User: A glutamine on a helix, close to a cluster of isoleucines, marks this site on a putative bacterial pre-16S rRNA nuclease. The binder is a nanobody, and both chains are numbered sequentially, without an antibody numbering scheme.

Target: MGRILAIDFGKKHIGLAVSDETKTIATGLDTLSYHNKKEVIEKLKQIVKDKEVEKIVLGYPISMSGKITKIGLEVLEFKKFLEQNLSLKIELLDERLTTEISKRIVEQVRRKPTPPKALLDKLSAIIMLQDYLSQIKK

Starting nanobody: QVQLQESGGGLVQAGGSLRLSCAGSGRLDDFVYIAWFRQAPGKEREFVSSIYIIFGKTVYRDSVKGRFTIARDNAANAVYLQMNSLKPEDTAVYYCAAQDLETGKLYWGQGTQVTVSS

In silico complex, binder last:
Amino acid sequence: MGRILAIDFGKKHIGLAVSDETKTIATGLDTLSYHNKKEVIEKLKQIVKDKEVEKIVLGYPISMSGKITKIGLEVLEFKKFLEQNLSLKIELLDERLTTEISKRIVEQVRRKPTPPKALLDKLSAIIMLQDYLSQIKK
Amino acid sequence: QVQLQESGGGLVQAGGSLRLSCAGSGRLDDFVYIAWFRQAPGKEREFVSSIYIIFGKTVYRDSVKGRFTIARDNAANAVYLQMNSLKPEDTAVYYCAAQDLETGKLYWGQGTQVTVSS
């Protein structure tokens, strides 16, 4: 019985959340800071092993018009990189509103006008994974 | 250090109701979520319900949907679990858990016994 790992990809930071074994609740993991792709894949391989991950869901920023953005192309490149280095199913998830929702929540709750990027990335990964888990449990 | 304390457990007849409360040493807004888990004798700990404080979403185990309600009580700085239409299979020790927003650390309470007699 494997877990689902959610990835919110960024150029310097990667937000992470993992499900429980029953795929019911999403829990945030430490945000990854990295210099290169080799460092990222080594850290992800360890998480996959330690958490017994069976599937990765990767956030994909679709524009409101449906056009592919520059950041969207970077996510597709990252998906290909993960496929080449991991033997796991990787599903893209629509994250059009998740980051903006995360920012508003942190600003409202923490009363900080500019929340730390690592906190936003973590919260975005959690929201995205929890939404996904809710969809598959119907 | 975050400390969580459950209360409201007890003995109740089948069909009855109980209300559990989970209170902590910190503000509710310091957490990503507060969740209830339970463990019956001879069974593994299982998820019951959660509320994501940050964005208000509630999640329920299928077997408790429609019978249990989780909500925050801002005045008490607590989260409660209203358990209605209780069944003998709901008998367990109920634990609250909370994930700290900034550190991601997971904290557990000591548990409160719920016993549903037939």
């Amino acid at each position: 019985m494997g877990r689902i790992l959610a990835i919110d990809f960024g150029k310097k930071h990667i937000g992470l959340a993992v499900s429980d074994e029953t795929k019911t609740i999403a829990t945030g993991l430490d945000t990854l800071s990295y210099h290169n792709k080799k460092e990222v894949i080594e850290k992800l391989k360890q998480i996959v092993k330690d958490k017994e991950v069976e599937k990765i869901v990767l956030g994909y920023p679709i524009s409101m018009s449906g056009k592919i953005t520059k950041i969207g192309l970077e996510v597709l490149e990252f998906k290909k990189f993960l496929e080449q280095n991991l033997s796991l199913k990787i599903e893209l998830l629509d994250e059009r509103l998740t980051t903006e929702i995360s920012k508003r929540i942190v600003e409202q709750v923490r009363r900080k006008p500019t929340p730390p990027k690592a906190l936003l990335d973590k919260l975005s990964a959690i929201i995205m994974l929890q939404d996904y888990l809710s969809q598959i449990k119907k | 250090q975050v400390q969580l304390q459950e209360s409201g457990g007890g003995l109740v007849q089948a069909g009855g109701s109980l209300r559990l409360s989970c209170a902590g040493s910190g503000r509710l807004d310091d957490f990503v979520y507060i969740a209830w888990f339970r463990q019956a004798p001879g069974k593994e700990r299982e998820f019951v319900s959660s509320i994501y404080i940050i964005f208000g979403k509630t999640v329920y185990r299928d077997s408790v949907k429609g019978r249990f309600t989780i909500a925050r009580d801002n005045a008490a700085n607590a989260v409660y679990l209203q358990m209605n239409s209780l069944k003998p299979e709901d008998t367990a020790v109920y634990y609250c858990a909370a994930q700290d927003l900034e550190t991601g650390k997971l904290y557990w309470g000591q548990g409160t016994q719920v016993t549903v007699s037939s």

How do the two meet?

Reply: All structures and binding effects here are model predictions, not experimental findings. That glutamine is the target's Gln130, and the binder's CDR2 surrounds it with Tyr52, Lys57 and Val59. The binder's Val32, Ile54 and Phe55 cover the target's helical Ile105, Ile126 and Ile127, while its Tyr33, Phe47 and Gln99 follow a target loop and strand from Thr24 to Gly28. Each step is compared with the reference, meaning the best design so far.

User: What does Q99N+E102T do in CDR3?

Reply: It is predicted to impair binding, and no reliable pose emerges. In the reference, Gln99 rests on the target's Thr27 and hydrogen-bonds to the Gly28 backbone, while Glu102 only grazes target Lys122. Asparagine may be too short to keep that bond, but the two changes cannot be separated.

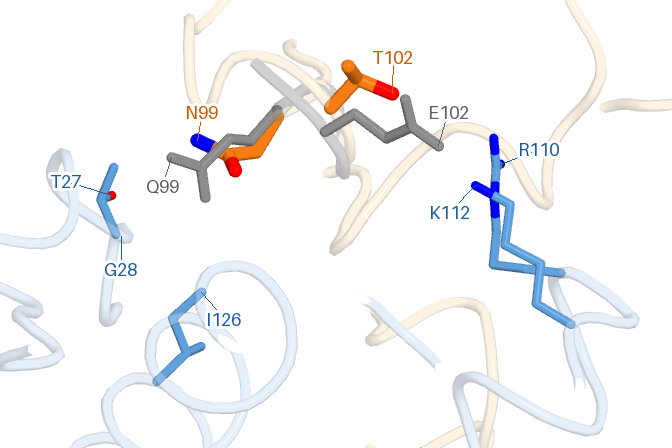
Q99N+E102T overlaid on the reference pose, with old side chains gray, new ones orange and target residues, including Thr27 and Gly28, blue. In every panel, a dashed line is a polar contact in that particular model; the discussion ignores those that don't recur across predictions.

User: And D30E+Y52R, in CDR1 and CDR2?

Reply: Predicted affinity decreases. The binder's Asp30 has no steady partner, but Tyr52 lies against the target's Ile126 and Gln130, hydrogen-bonding to Gln130 and the Ala26 backbone. A flexible, charged arginine may suit that partly nonpolar spot poorly, though the variant's placement is uncertain.

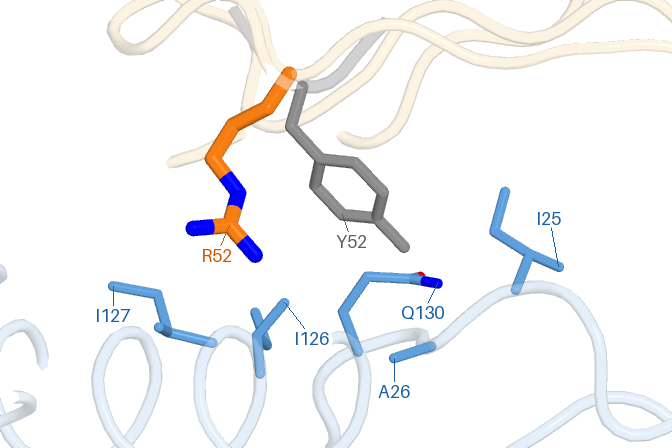
Y52R on the reference pose, near target Ala26, Ile126 and Gln130.

User: What about F55Y in CDR2?

Reply: This change is predicted to improve binding and joins the reference. The ring keeps target Ile127, trades Ile105 for Ile101 and gains a hydrogen bond to Asp131. Tyrosine plausibly suits a nonpolar patch with a polar rim. Elsewhere, the binder's Ile54 gains target Arg104 and its Asp29 gains Gln108, while its Leu101 leaves Leu119.

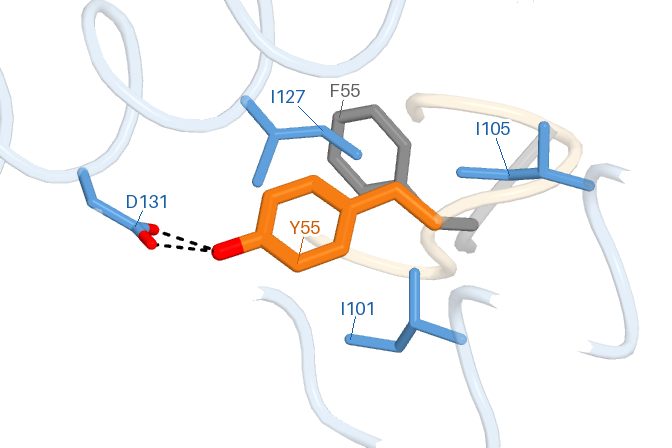
F55Y with target Ile101, Ile105, Ile127 and Asp131.

User: How does Y52F+I54Y fare in the same loop?

Reply: The calculation strongly disfavors it and finds no dependable pose. Phenylalanine lacks the hydroxyl that Tyr52 offers to target Ala26 and Gln130, and tyrosine adds bulk where Ile54 meets target Arg104, Ile105 and Gln108. Either change, or their combination, could be responsible.

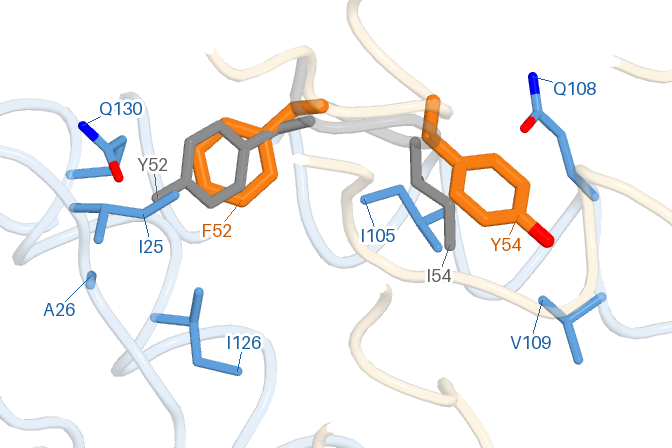
Y52F+I54Y with target Ala26, Ile105, Gln108 and Gln130.

User: What happens with Y33H in CDR1?

Reply: Predicted affinity decreases sharply. Tyr33 lies over the target's Ile25 and Thr27 and hydrogen-bonds to the threonine. The variant cannot be placed reliably, but histidine's smaller, more polar ring probably cannot supply both the coverage and the reach.

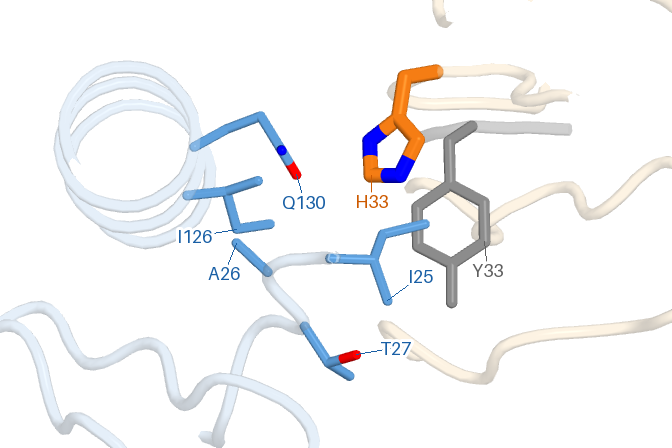
Y33H beside target Ile25, Ala26 and Thr27.

User: And S50N+E102A, in CDR2 and CDR3?

Reply: The pair is predicted to diminish binding greatly, leaving the pose unresolved. Ser50 only brushes target Ile25. In the current reference, Glu102 touches the target's Lys112 and Pro113 and hydrogen-bonds with the Thr114 backbone and, through its own backbone, with Lys122. Losing the glutamate or crowding position 50 could each explain the result.

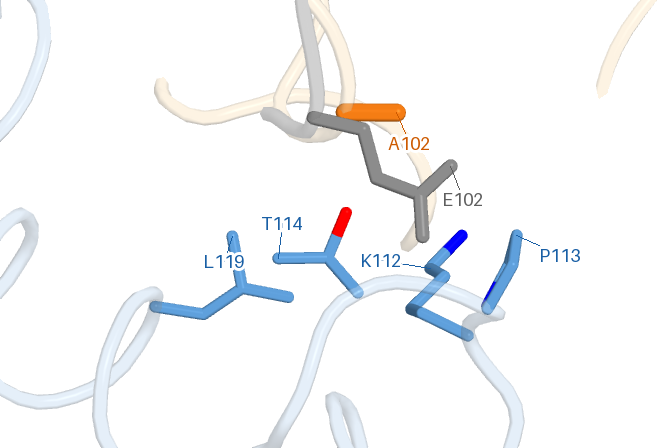
E102A on the reference pose, near target Lys112, Pro113 and Thr114.

User: What comes of I54Y+G104K, also in CDR2 and CDR3?

Reply: This step is predicted to boost binding, and both changes carry forward. Tyr54 keeps target Ile105 and exchanges Arg104 and Gln108 for Val109, Leu119 and Leu123, a nonpolar surface suited to a large ring. Where Gly104 just skims target Lys122, Lys104 lies along Gly28 and Leu29. The binder's Glu102 gains a salt bridge to Lys122 and its Tyr55 reaches Gln130, although its Asp30 loses a bridge to target Lys112. Neither change can take the credit alone.

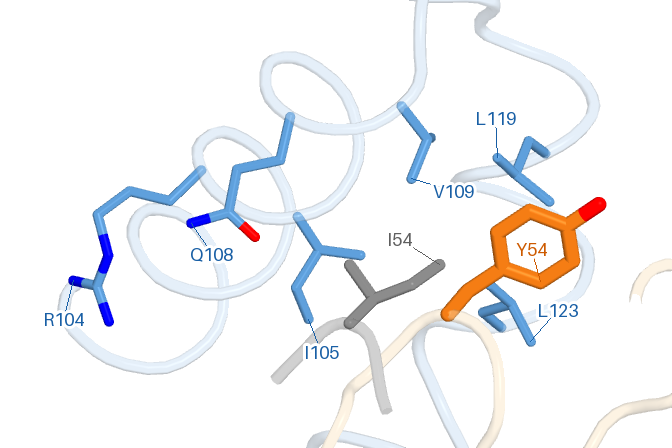
I54Y among target Ile105, Val109, Leu119 and Leu123.

User: What does Y33Q+E102Q do?

Reply: It is predicted to impair binding severely. Glutamine removes the ring that covers target Ile25 and Thr27 and, at position 102, the charge that pairs with target Lys122. Both losses may matter, but there is no trustworthy pose to show what replaces them.

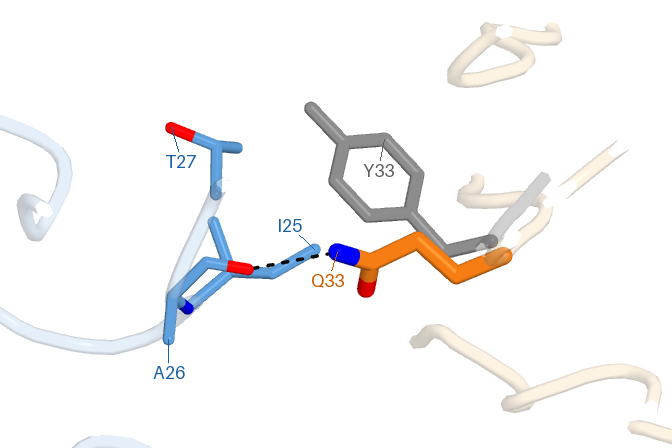
Y33Q with target Ile25, Ala26 and Thr27.

User: How about Y52L+Y54V?

Reply: Predicted affinity decreases steeply, with no settled pose. Two CDR2 rings give way to smaller branched side chains, which probably cover less of the target around Ile126 and Gln130 on one side and Leu119 and Leu123 on the other.

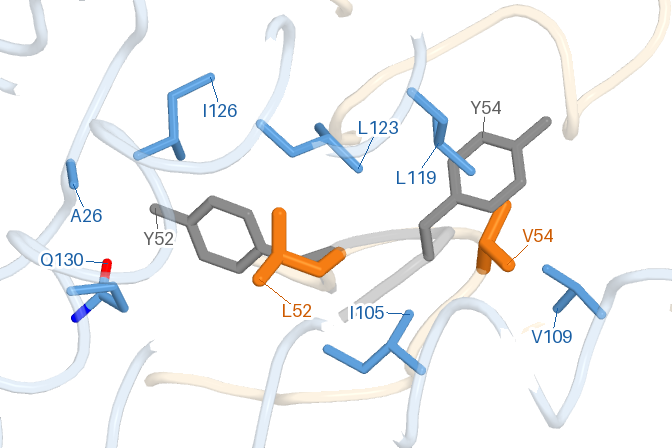
Y52L+Y54V on the reference pose, with target Leu119, Leu123, Ile126 and Gln130.

User: And V32L+Y52G?

Reply: This pair is heavily disfavored by the calculation. Val32 in CDR1 nestles against target Leu123 and Ile126, where leucine may fit awkwardly, and glycine removes the whole side chain facing target Gln130. The new contacts are uncertain, as is each change's share of the loss.

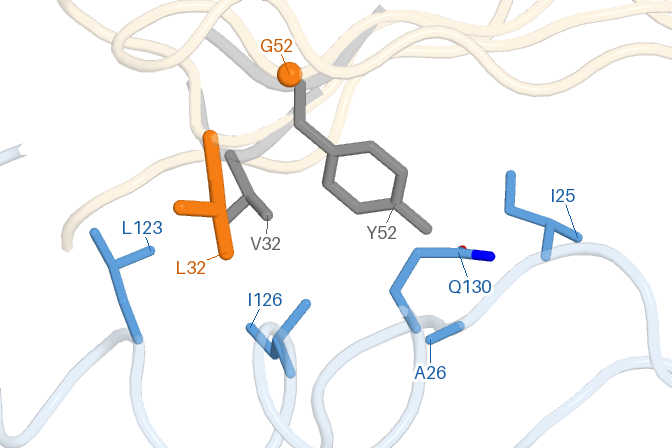
V32L+Y52G on the reference pose, near target Leu123, Ile126 and Gln130.

User: What is the effect of K104F in CDR3?

Reply: It is predicted to diminish binding, so Lys104 stays. Phenylalanine keeps target Gly28 and Leu29 and adds Lys122 and Ile126. However, the binder's Glu102 loses its salt bridge to Lys122, and its Tyr54 trades target Leu119 for Gln108. The added packing apparently does not repay what it displaces.

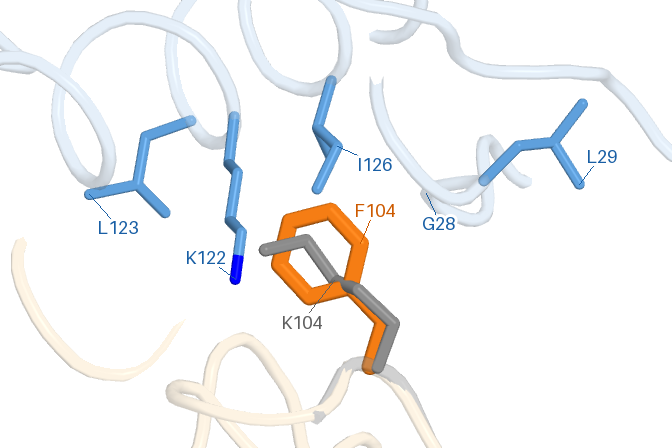
K104F with target Gly28, Leu29, Lys122 and Ile126, the reference binder overlaid on the new pose.

User: What about V32A?

Reply: Predicted affinity decreases markedly, and the binder has no clear placement. Alanine lacks the two methyl branches with which valine meets target Leu123 and Ile126, suggesting that this small hydrophobic contact matters considerably.

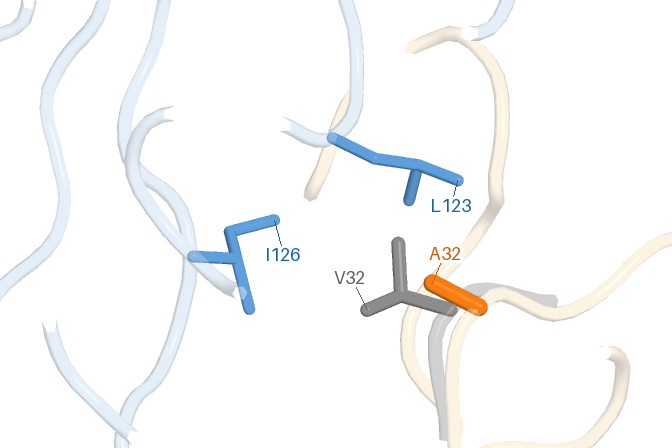
V32A on the reference pose, facing target Leu123 and Ile126.

User: How does Y33H+Y54M turn out?

Reply: The calculation disfavors it by a wide margin and yields no firm pose. Histidine again replaces the tyrosine on target Ile25 and Thr27, which could be enough, given its earlier effect alone. Whether methionine can replace Tyr54 against target Leu119 and Leu123 remains open.

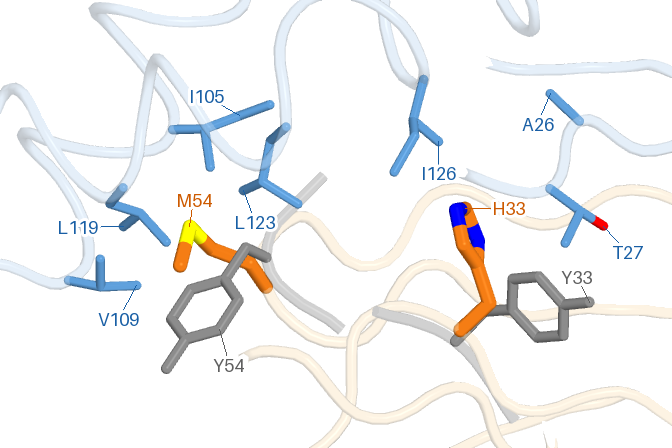
Y33H+Y54M on the reference pose, with target Thr27, Ile105, Leu119 and Leu123.

User: And A35V, in CDR1?

Reply: It is predicted to impair binding greatly. Ala35 makes only glancing contact with target Ile25, and the variant's pose is unresolved, so the contacts do not explain this. Valine might crowd neighboring side chains within the nanobody.

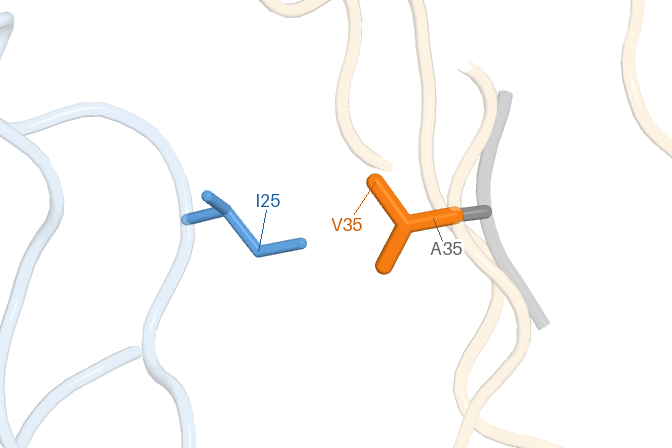
A35V on the reference pose, beside target Ile25.

User: What does K104D do?

Reply: Predicted affinity is essentially unchanged, and the reference keeps lysine. Asp104 leaves target Gly28 and Leu29 for a salt bridge with Lys122, but sits near the target's like-charged Asp30. The binder's Glu102 loses its own bridge to Lys122 and its Tyr54 leaves Leu119. In CDR1, Asp29 pairs with target Arg111, while Arg27 brings a like charge close to it. Gains and losses seem to cancel.

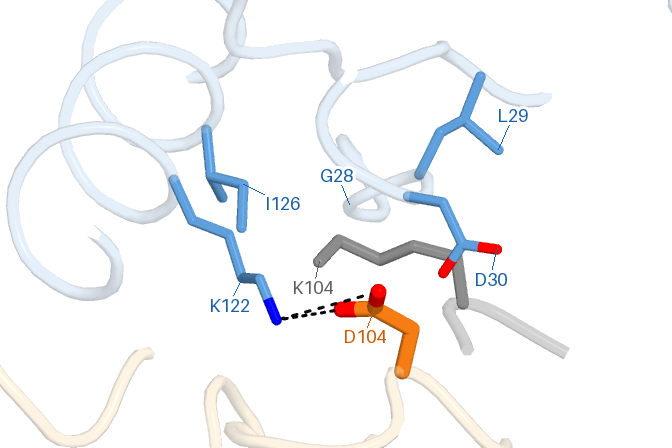
K104D with target Gly28, Leu29, Asp30 and Lys122.

User: How about S50D+Y55F in CDR2?

Reply: Together they are predicted to diminish binding sharply, with no reliable pose. Ser50 now sits against target Ile25, an unwelcoming neighbor for a charge. Tyr55 contacts target Ile101, Ile127 and Gln130, and removing its hydroxyl reverses an earlier favored change. Both may contribute.

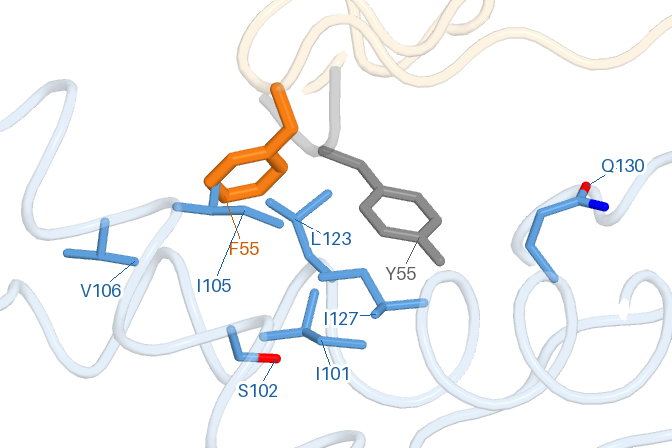
Y55F on the reference pose, near target Ile101, Ile127 and Gln130.

User: What happens with Y52F+L106M, in CDR2 and CDR3?

Reply: Predicted affinity increases, and both changes enter the reference. Phe52 gives up the hydrogen bonds to target Ala26 and Gln130, stays against Gln130 and shifts from Ile126 to Ile25. Leu106 has no steady target contact, and Met106 only skims Thr27. The contacts do not clearly explain the gain, but the hydroxyl at 52 appears dispensable here. Phe52 with Tyr54 is strongly disfavored in an earlier step that lacks Lys104 and Met106, so the surrounding sequence seems to matter.

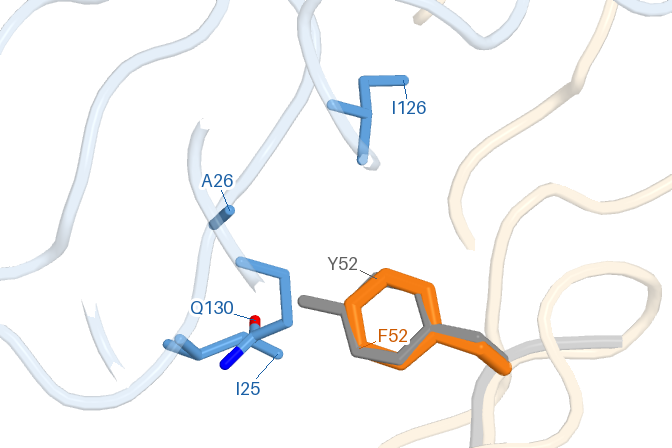
Y52F with target Ile25, Ala26, Ile126 and Gln130.

User: Which design comes out best overall?

Reply: The one carrying Y52F+I54Y+F55Y+G104K+L106M. It is predicted to bind far better than the starting nanobody, and its interface is modelled with confidence.

Final nanobody: QVQLQESGGGLVQAGGSLRLSCAGSGRLDDFVYIAWFRQAPGKEREFVSSIFIYYGKTVYRDSVKGRFTIARDNAANAVYLQMNSLKPEDTAVYYCAAQDLETKKMYWGQGTQVTVSS

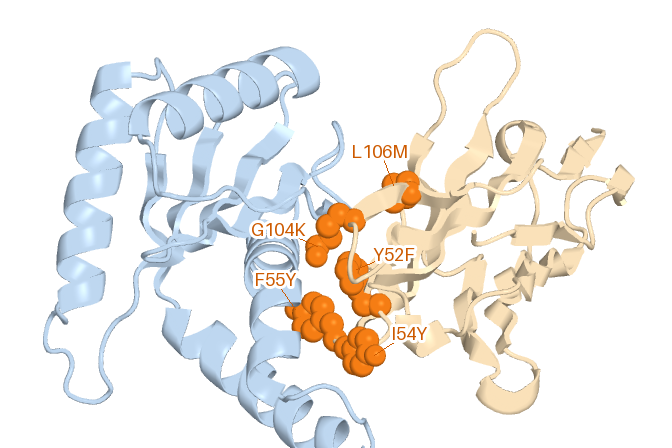
The whole final complex, with the target pale blue, the binder pale orange and side chains that differ from the start as orange spheres.

User: So what does this target want from a binder?

Reply: The predictions favor aromatic coverage of its nonpolar surfaces, with polar contacts around the edges. On the target's loop and strand, the binder's Tyr33 covers Ile25 and hydrogen-bonds to Thr27, its framework Phe47 meets Thr24 and Ile25, and its Gln99 reaches the Gly28 backbone. On the helices, the favored CDR2 offers Phe52 to Gln130, Tyr54 to Leu119 and Leu123, and Tyr55 to Ile101, Ile127 and Gln130. Tyrosine is preferred to phenylalanine at 55, although its bond to target Asp131 does not persist in the final model. The binder's Val32 fits against Leu123 and Ile126, and an acidic CDR3 side chain pairs with target Lys122.

The calculations argue against shrinking the binder's Val32, replacing Tyr33 with histidine, enlarging Ala35 to valine, or adding phenylalanine at 104 at the expense of the salt bridge. Nonaromatic residues at 52 and larger polar ones at 50 are also disfavored, though that evidence comes only from paired changes.